Researcher: How does a small protein grip a site made of greasy side chains and backbone groups that need hydrogen-bond partners, with charged residues nearby? The target is a NUDIX hydrolase from Actinomycetes.

Target sequence: MVRRADGRVLCIRRRDDGTWQIPGGVLEAGEHIPAGLRREVLEETGLAVEPVRLTGVYLNVVRNVVALVFACRLASDAGEASTQTEESAEISWLTLDEIRQRSVPAFAIRVLDACADNAETAIRSHDGLNLIAAGLEGSIADAS

Starting minibinder: GAEAFFRFLERNGFPMSPRSRAAFRREFAGVPFDSPAPASDDDDDDDADRFQAAFSDGRLGWPLEISAVVER

Here is the predicted structure of the unmutated complex.
């Protein structure tokens, strides 16, 4: 039986433009991915998490950045109350609809992919704002 | 290139399925990421170590970000 998670998702608000995103950062040299994920989420939100699976790989073809996105679960069962996110006005638990409305398409899709109930890793390219669909005369060809 | 990336993920506990690997190669085929060319001597014994070393040394020119979807 396939089970779908459909709760709220932990998000932080960018200071520079007010848009929302999931927690994360640059993987440090020599750092294993689980340790980096635990470190970034703890630093940004105060929450302890454990990664469950790689849910997507996203290439920003303009900035040449590769983002790895992981479905994670809270490591602590101390009743979501251990989420001391209200101390930072930049942290909230958002619904998928709120994420769609408050994030650019290239970033919102990362959450939708991770919450989709399938075992495959999404592989996508984007230009920082919009996804780049395979087989199109790409955004470069659109005479930007 | 892609083989080193797949081994890097596997070493970290997140191997990609054959279907996902095929999608990765197709989507990233024309992108410099799929052919990282570290300039170091070949005293590395593991493609995953070479990939991570080239990333850390900045020779790939591609920062690697990690992000978490934490759901209830």
């Amino acid at each position: 039986m396939v089970r779908r998670a459909d709760g709220r998702v932990l998000c932080i608000r960018r200071r520079d433009d007010g848009t929302w995103q999931i927690p994360g950062g640059v993987l440090e040299a020599g750092e294993h991915i689980p340790a980096g994920l635990r470190r970034e989420v703890l630093e940004e939100t105060g929450l302890a998490v454990e990664p469950v699976r790689l849910t997507g790989v996203y290439l920003n073809v303009v900035r040449n950045v590769v983002a790895l996105v992981f479905a994670c679960r809270l490591a602590s069962d101390a009743g979501e109350a251990s989420t001391q996110t209200e101390e930072s006005a930049e942290i909230s638990w958002l619904t998928l609809d709120e994420i769609r409305q408050r994030s650019v398409p290239a970033f919102a899709i990362r959450v939708l992919d991770a919450c989709a109930d399938n075992a495959e890793t999404a592989i996508r390219s984007h230009d920082g704002l919009n996804l780049i669909a395979a087989g199109l005369e790409g955004s470069i060809a659109d005479a930007s | 290139g892609a083989e080193a990336f797949f081994r890097f993920l596997e070493r970290n506990g997140f191997p990609m399925s054959p279907r996902s690997r095929a999608a990765f190669r197709r989507e990233f085929a024309g992108v410099p990421f799929d052919s990282p060319a570290p300039a170091s001597d070949d005293d590395d014994d593991d493609d995953a170590d070479r990939f991570q070393a080239a990333f850390s040394d900045g020779r790939l020119g591609w920062p690697l970000e990690i992000s978490a979807v934490v759901e209830r």

Modeller: The binder's helices pack against the target, while its C-terminal strand pairs with target backbone. All structures and binding effects here are computed predictions, not measurements.

Researcher: What does F28L/I66D do?

Modeller: It is predicted to bind worse. Binder Ile66 packs against target Leu27, Leu37 and Phe70; aspartate abandons that greasy patch, and the pose shifts. Leu28 also loses phenylalanine's packing on target Val57 and Ile123, so either swap could contribute.

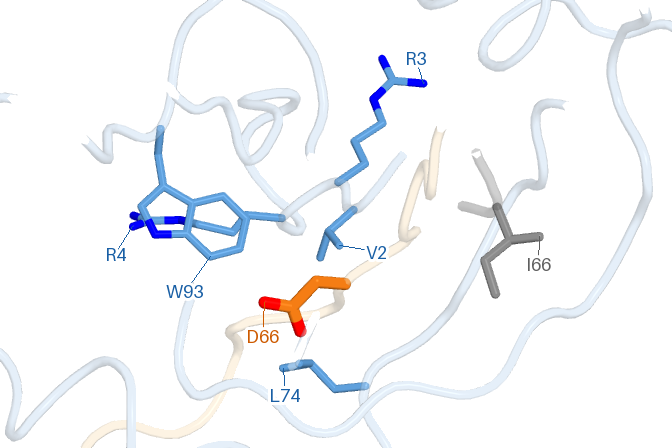
I66D near target Val2, Arg3 and Trp93, with the old binder overlaid on the new pose; old side chains are gray, new ones orange and target residues blue. These views use one predicted model apiece and draw its polar contacts as dashes; the discussion ignores those that don't recur across predictions.

Researcher: And E27K/V70I?

Modeller: Predicted affinity is about unchanged. Binder Lys27 trades hydrogen bonds with target Ser125 for a salt bridge to Glu137. Ile70 keeps valine's contacts and adds target Val41, suggesting room for a slightly larger hydrophobe. The starting design stays.

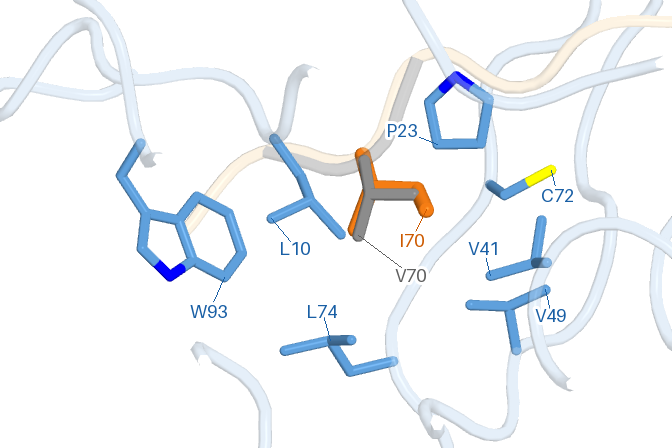
V70I among target Leu10, Val41, Val49 and Trp93.

Researcher: What about Q52M/V69A/V70A?

Modeller: This mutant is expected to be a weaker binder. The alanines keep their backbone hydrogen bonds but lose packing, 69 on target Ile22 and Ala114, and 70 on Leu10, Val49 and Trp93. Strand pairing alone seems insufficient, although Met52 also drops a hydrogen bond to target Glu31.

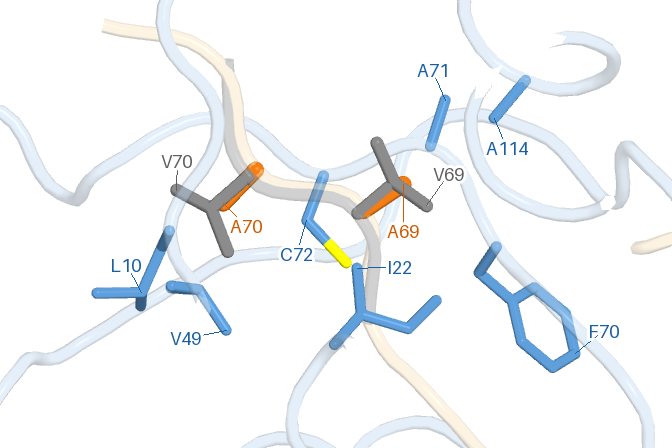
V69A/V70A with target Leu10, Ile22, Val49 and Ala114.

Researcher: How does W62N/A68K fare?

Modeller: Predicted affinity is far lower. Asn62 loses tryptophan's packing on target Leu59, Val65 and Val66. Lys68 brings a long, charged side chain against target Val41 and Cys72, probably a poor fit, and the pose shifts.

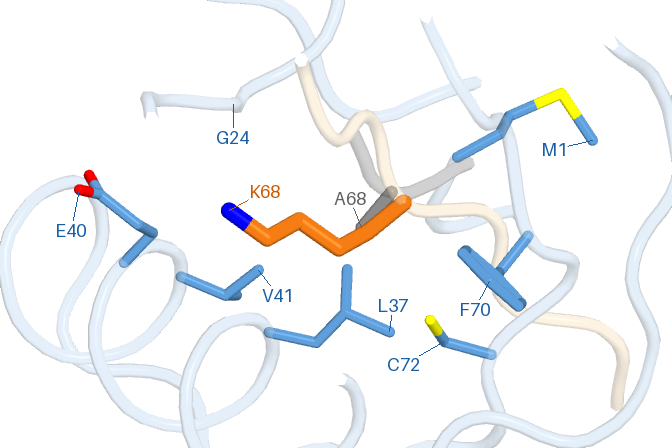
A68K near target Met1, Val41 and Cys72.

Researcher: What happens with F28L/S67E?

Modeller: It is predicted to bind better and becomes the current lead. Glu67 keeps serine's backbone bonds, adds packing on target Val69 and forms a salt bridge with target Arg110. Since Leu28 only grazes target Leu59, glutamate is the likelier contributor, though neither swap appears alone.

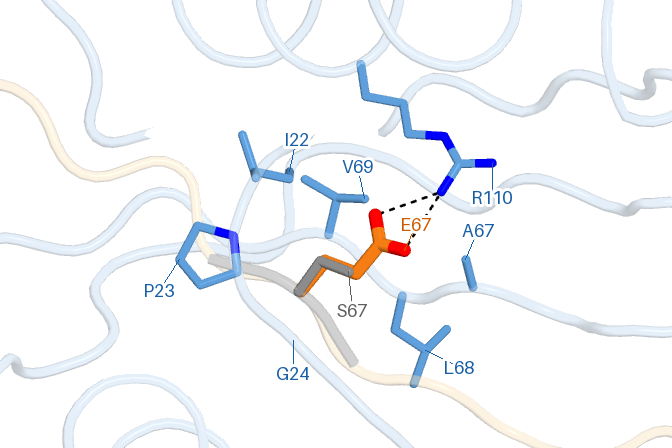
S67E beside target Ile22, Val69 and Arg110.

Researcher: From there, F24I/S56K/W62Q?

Modeller: The mutant is predicted to bind worse than the current lead. Ile24 retains phenylalanine's partners, but Lys56 loses serine's light contact with target Ala29, and Gln62 keeps only target Val65. Binder Pro63 also loses its backbone bond to target Val66, suggesting a loosened strand entrance.

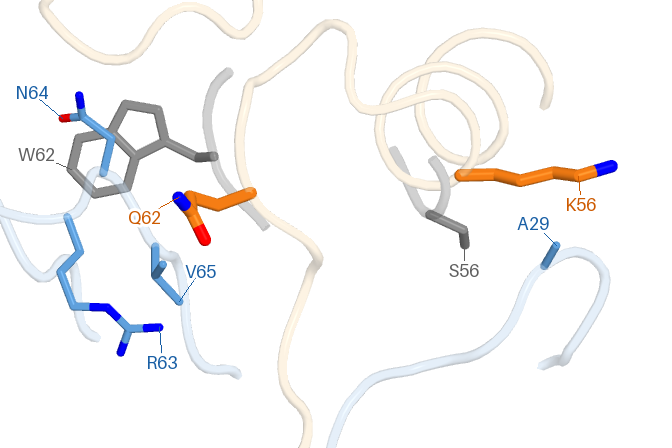
W62Q/S56K near target Ala29, Asn64 and Val65, with the old binder overlaid on the new pose.

Researcher: And F24D/E67D?

Modeller: A much weaker binder is expected. Asp67 still pairs with target Arg110, though it loses target Val69. Asp24 gives up target Val57 and puts charge against Ile123, while binder Ser17 and Ser20 lose their hydrogen bonds to target Glu120. Disturbing that helix is plausibly the larger cost.

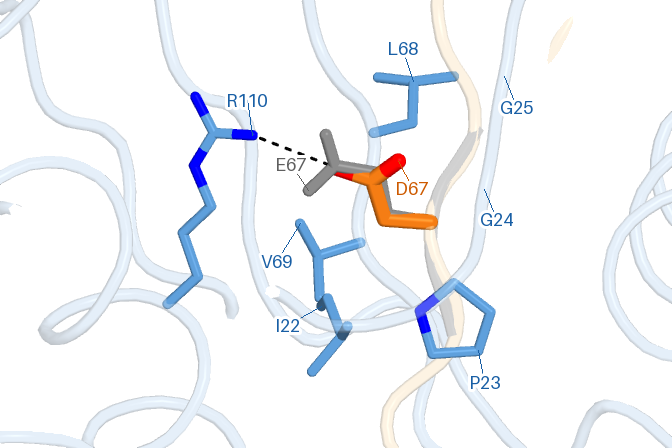
E67D with target Ile22, Val69 and Arg110.

Researcher: What does E27M/R72V change?

Modeller: Predicted affinity is lower. Met27 adds packing on target Leu59 and Arg124 but loses the hydrogen bond to Ser125. Val72 still touches target Trp93 but lacks arginine's salt bridge to Asp6. The extra packing apparently doesn't repay these polar losses.

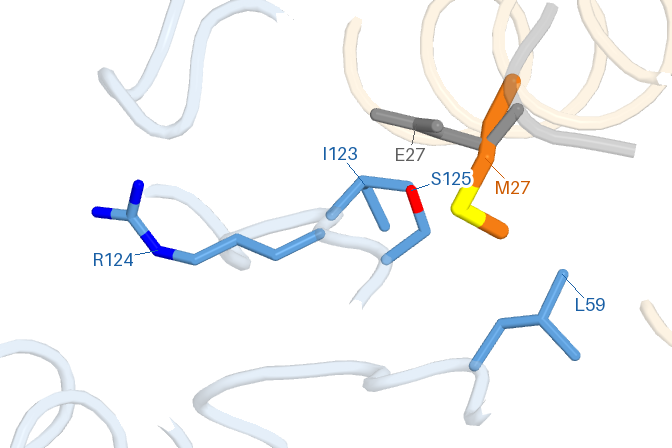
E27M beside target Leu59, Ile123, Arg124 and Ser125.

Researcher: How about F8A/E27S?

Modeller: It is predicted to bind worse. Binder Phe8 covers target Leu27 and Ile33, which alanine cannot reach. Ser27 merely brushes target Ile123 and Ser125, without glutamate's hydrogen bond. Both swaps remove contact, so their shares are unclear.

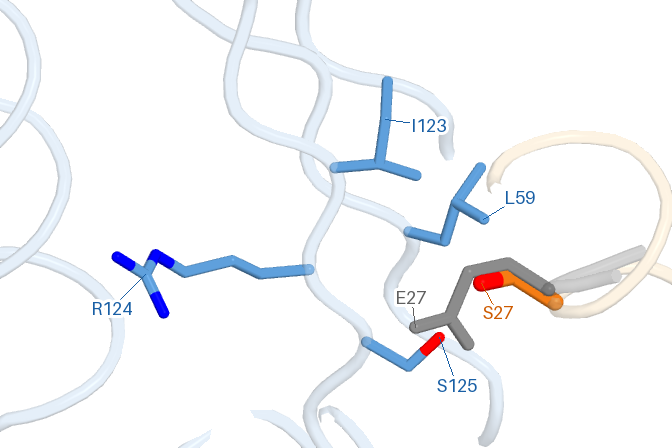
E27S near target Leu59, Ile123 and Ser125.

Researcher: And R19Y/V69I?

Modeller: The prediction is essentially level, and the current lead stays. Tyr19 packs on target Glu120 without arginine's salt bridge. Ile69 keeps target Ile22, Val111 and Ala114 and adds packing on Phe70. Both may be tolerated, or their effects may cancel.

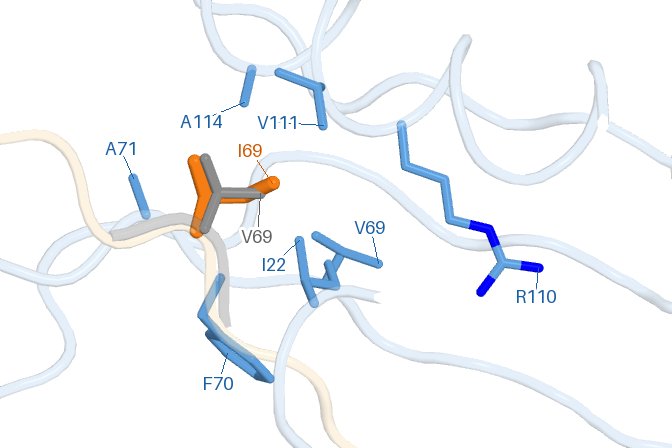
V69I among target Ile22, Phe70, Val111 and Ala114.

Researcher: What comes of F14K/L28Y/E67W?

Modeller: It is predicted to bind far worse. Lys14 vacates phenylalanine's seat on target Pro34, Pro51, Arg53 and Phe70. Trp67 touches more of the target but forfeits the Arg110 salt bridge, and Tyr28 meets target Phe70 in a shifted pose. Added contacts need not mean a better fit.

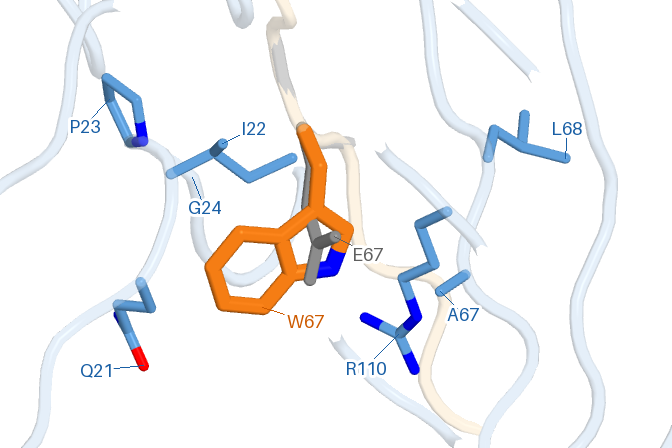
E67W near target Gln21, Ile22, Pro23 and Arg110.

Researcher: What about M16A/F24G?

Modeller: Predicted affinity is much lower. Ala16 loses methionine's contact with target Thr121, and Gly24 removes the ring lying on target Val57 and Ile123. Glycine also tends to destabilize helices, which may compound the lost packing.

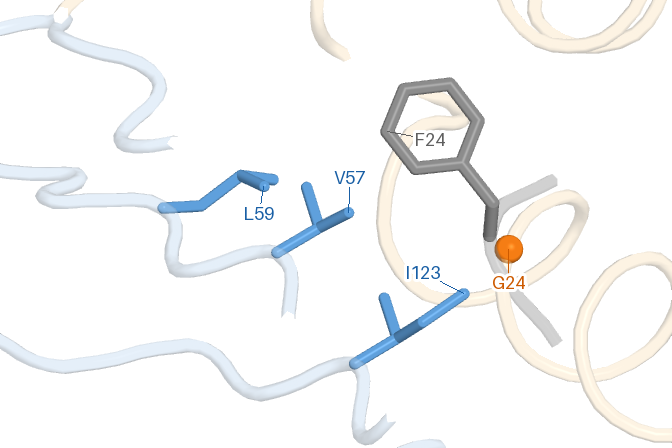
F24G beside target Val57, Leu59 and Ile123.

Researcher: And E27A/F55Y/P63K?

Modeller: This is expected to be a stronger binder, and it becomes the current lead. Where Phe55 has no lasting contact, tyrosine packs on target Leu27 and hydrogen-bonds to its backbone. Lys63, which has the backbone NH that proline lacks, adds a bond to target Asn64. Ala27 exchanges target Ile123 and Ser125 for Leu59. The new hydrogen bonds plausibly help, but no swap is isolated.

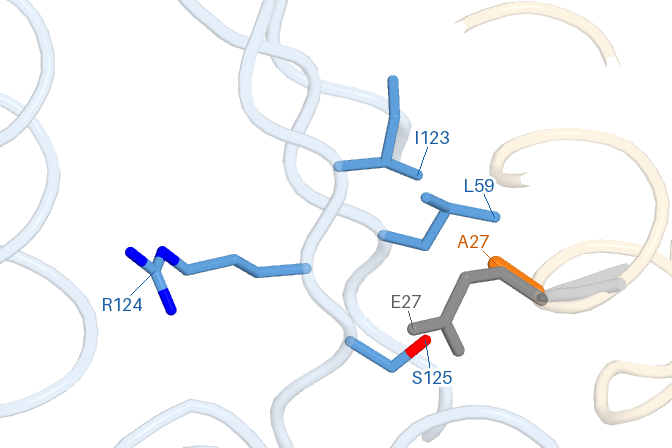
E27A near target Leu59, Ile123 and Ser125.

Researcher: Against that, S56G/L64S/R72H?

Modeller: It is predicted to bind worse. Gly56 loses serine's contacts with target Ala29 and Gly30. Ser64 gives up leucine's packing on target Leu27 and Val66, along with its backbone bond, and binder Tyr55 loses its hydrogen bond too. His72 gains one to target Asp6, apparently too little compensation.

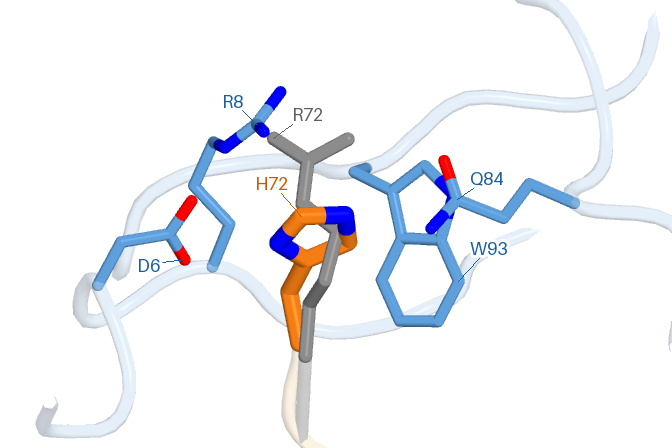
R72H with target Asp6, Arg8 and Trp93.

Researcher: How does L9F/K63E/V70D do?

Modeller: Predicted affinity is far lower. Phe9 packs on target Leu68, and Glu63 preserves lysine's backbone bonds. Asp70, however, loses valine's packing on target Leu10, Val49 and Leu74, plus the backbone bond to Leu10. A carboxylate's preference for water makes it the likeliest cause.

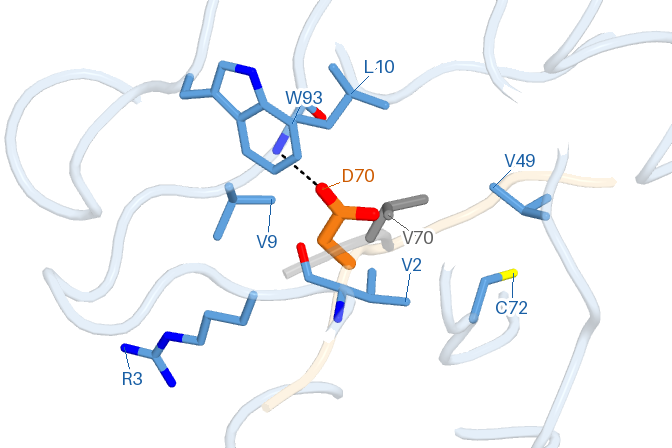
V70D near target Arg3, Leu10, Val49 and Trp93.

Researcher: And N12E/W62I?

Modeller: Little change in affinity is predicted, so the current lead stays. Glu12 keeps asparagine's bond to target Ile33 and adds one to His32, while Ile62 only skims Asn64 and Val66, where tryptophan packs. A gain and a loss may balance.

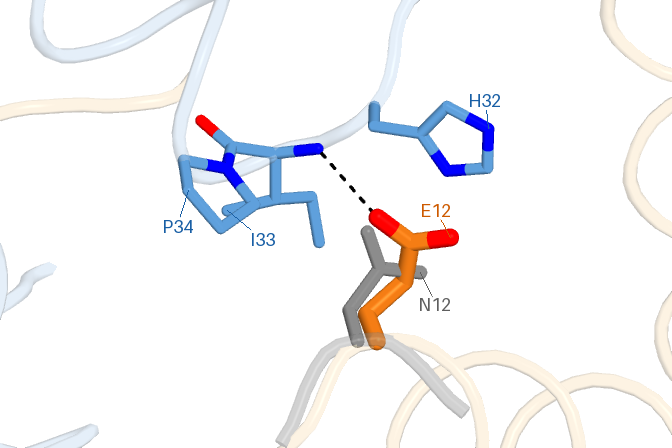
N12E beside target His32, Ile33 and Pro34.

Researcher: Which design is best overall?

Modeller: The one carrying E27A/F28L/F55Y/P63K/S67E. It is predicted to bind far better than the start, with a confidently modelled interface.

Final sequence: GAEAFFRFLERNGFPMSPRSRAAFRRALAGVPFDSPAPASDDDDDDDADRFQAAYSDGRLGWKLEIEAVVER

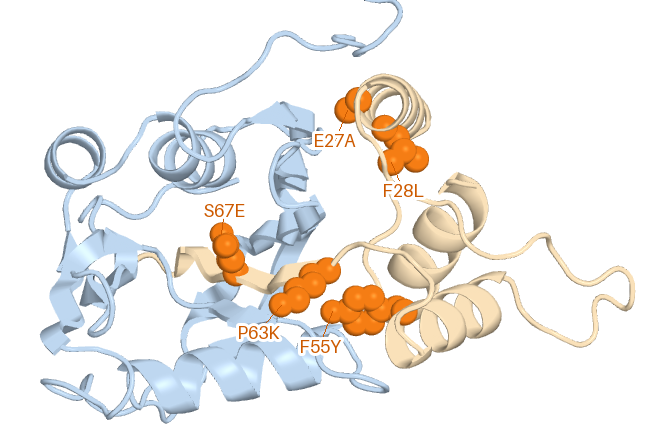
The final complex, with the target pale blue, the binder pale orange and side chains that differ from the start as orange spheres.

Researcher: So what does this target want from a binder?

Modeller: The predictions favor a strand paired with target backbone from binder position 63 to 70, with hydrophobic side chains at 64, 66, 69 and 70. Valine or isoleucine appears to suit the last two. They also favor a small residue at 68 and glutamate at 67, facing target Arg110.

Around the strand, the favored designs keep phenylalanines at binder positions 8, 14 and 24, covering target Ile33, Phe70 and Ile123 respectively. They have Tyr55 reaching target Leu27, serines at 17, 20 and 56 making hydrogen bonds, and a bulky hydrophobe at 62.

Because the swaps come in groups, these preferences are inferences. The most consistent warning from the predictions is to avoid putting charge into the hydrophobic seats at 14, 24, 66 and 70, or trimming the packing side chains to alanine or glycine.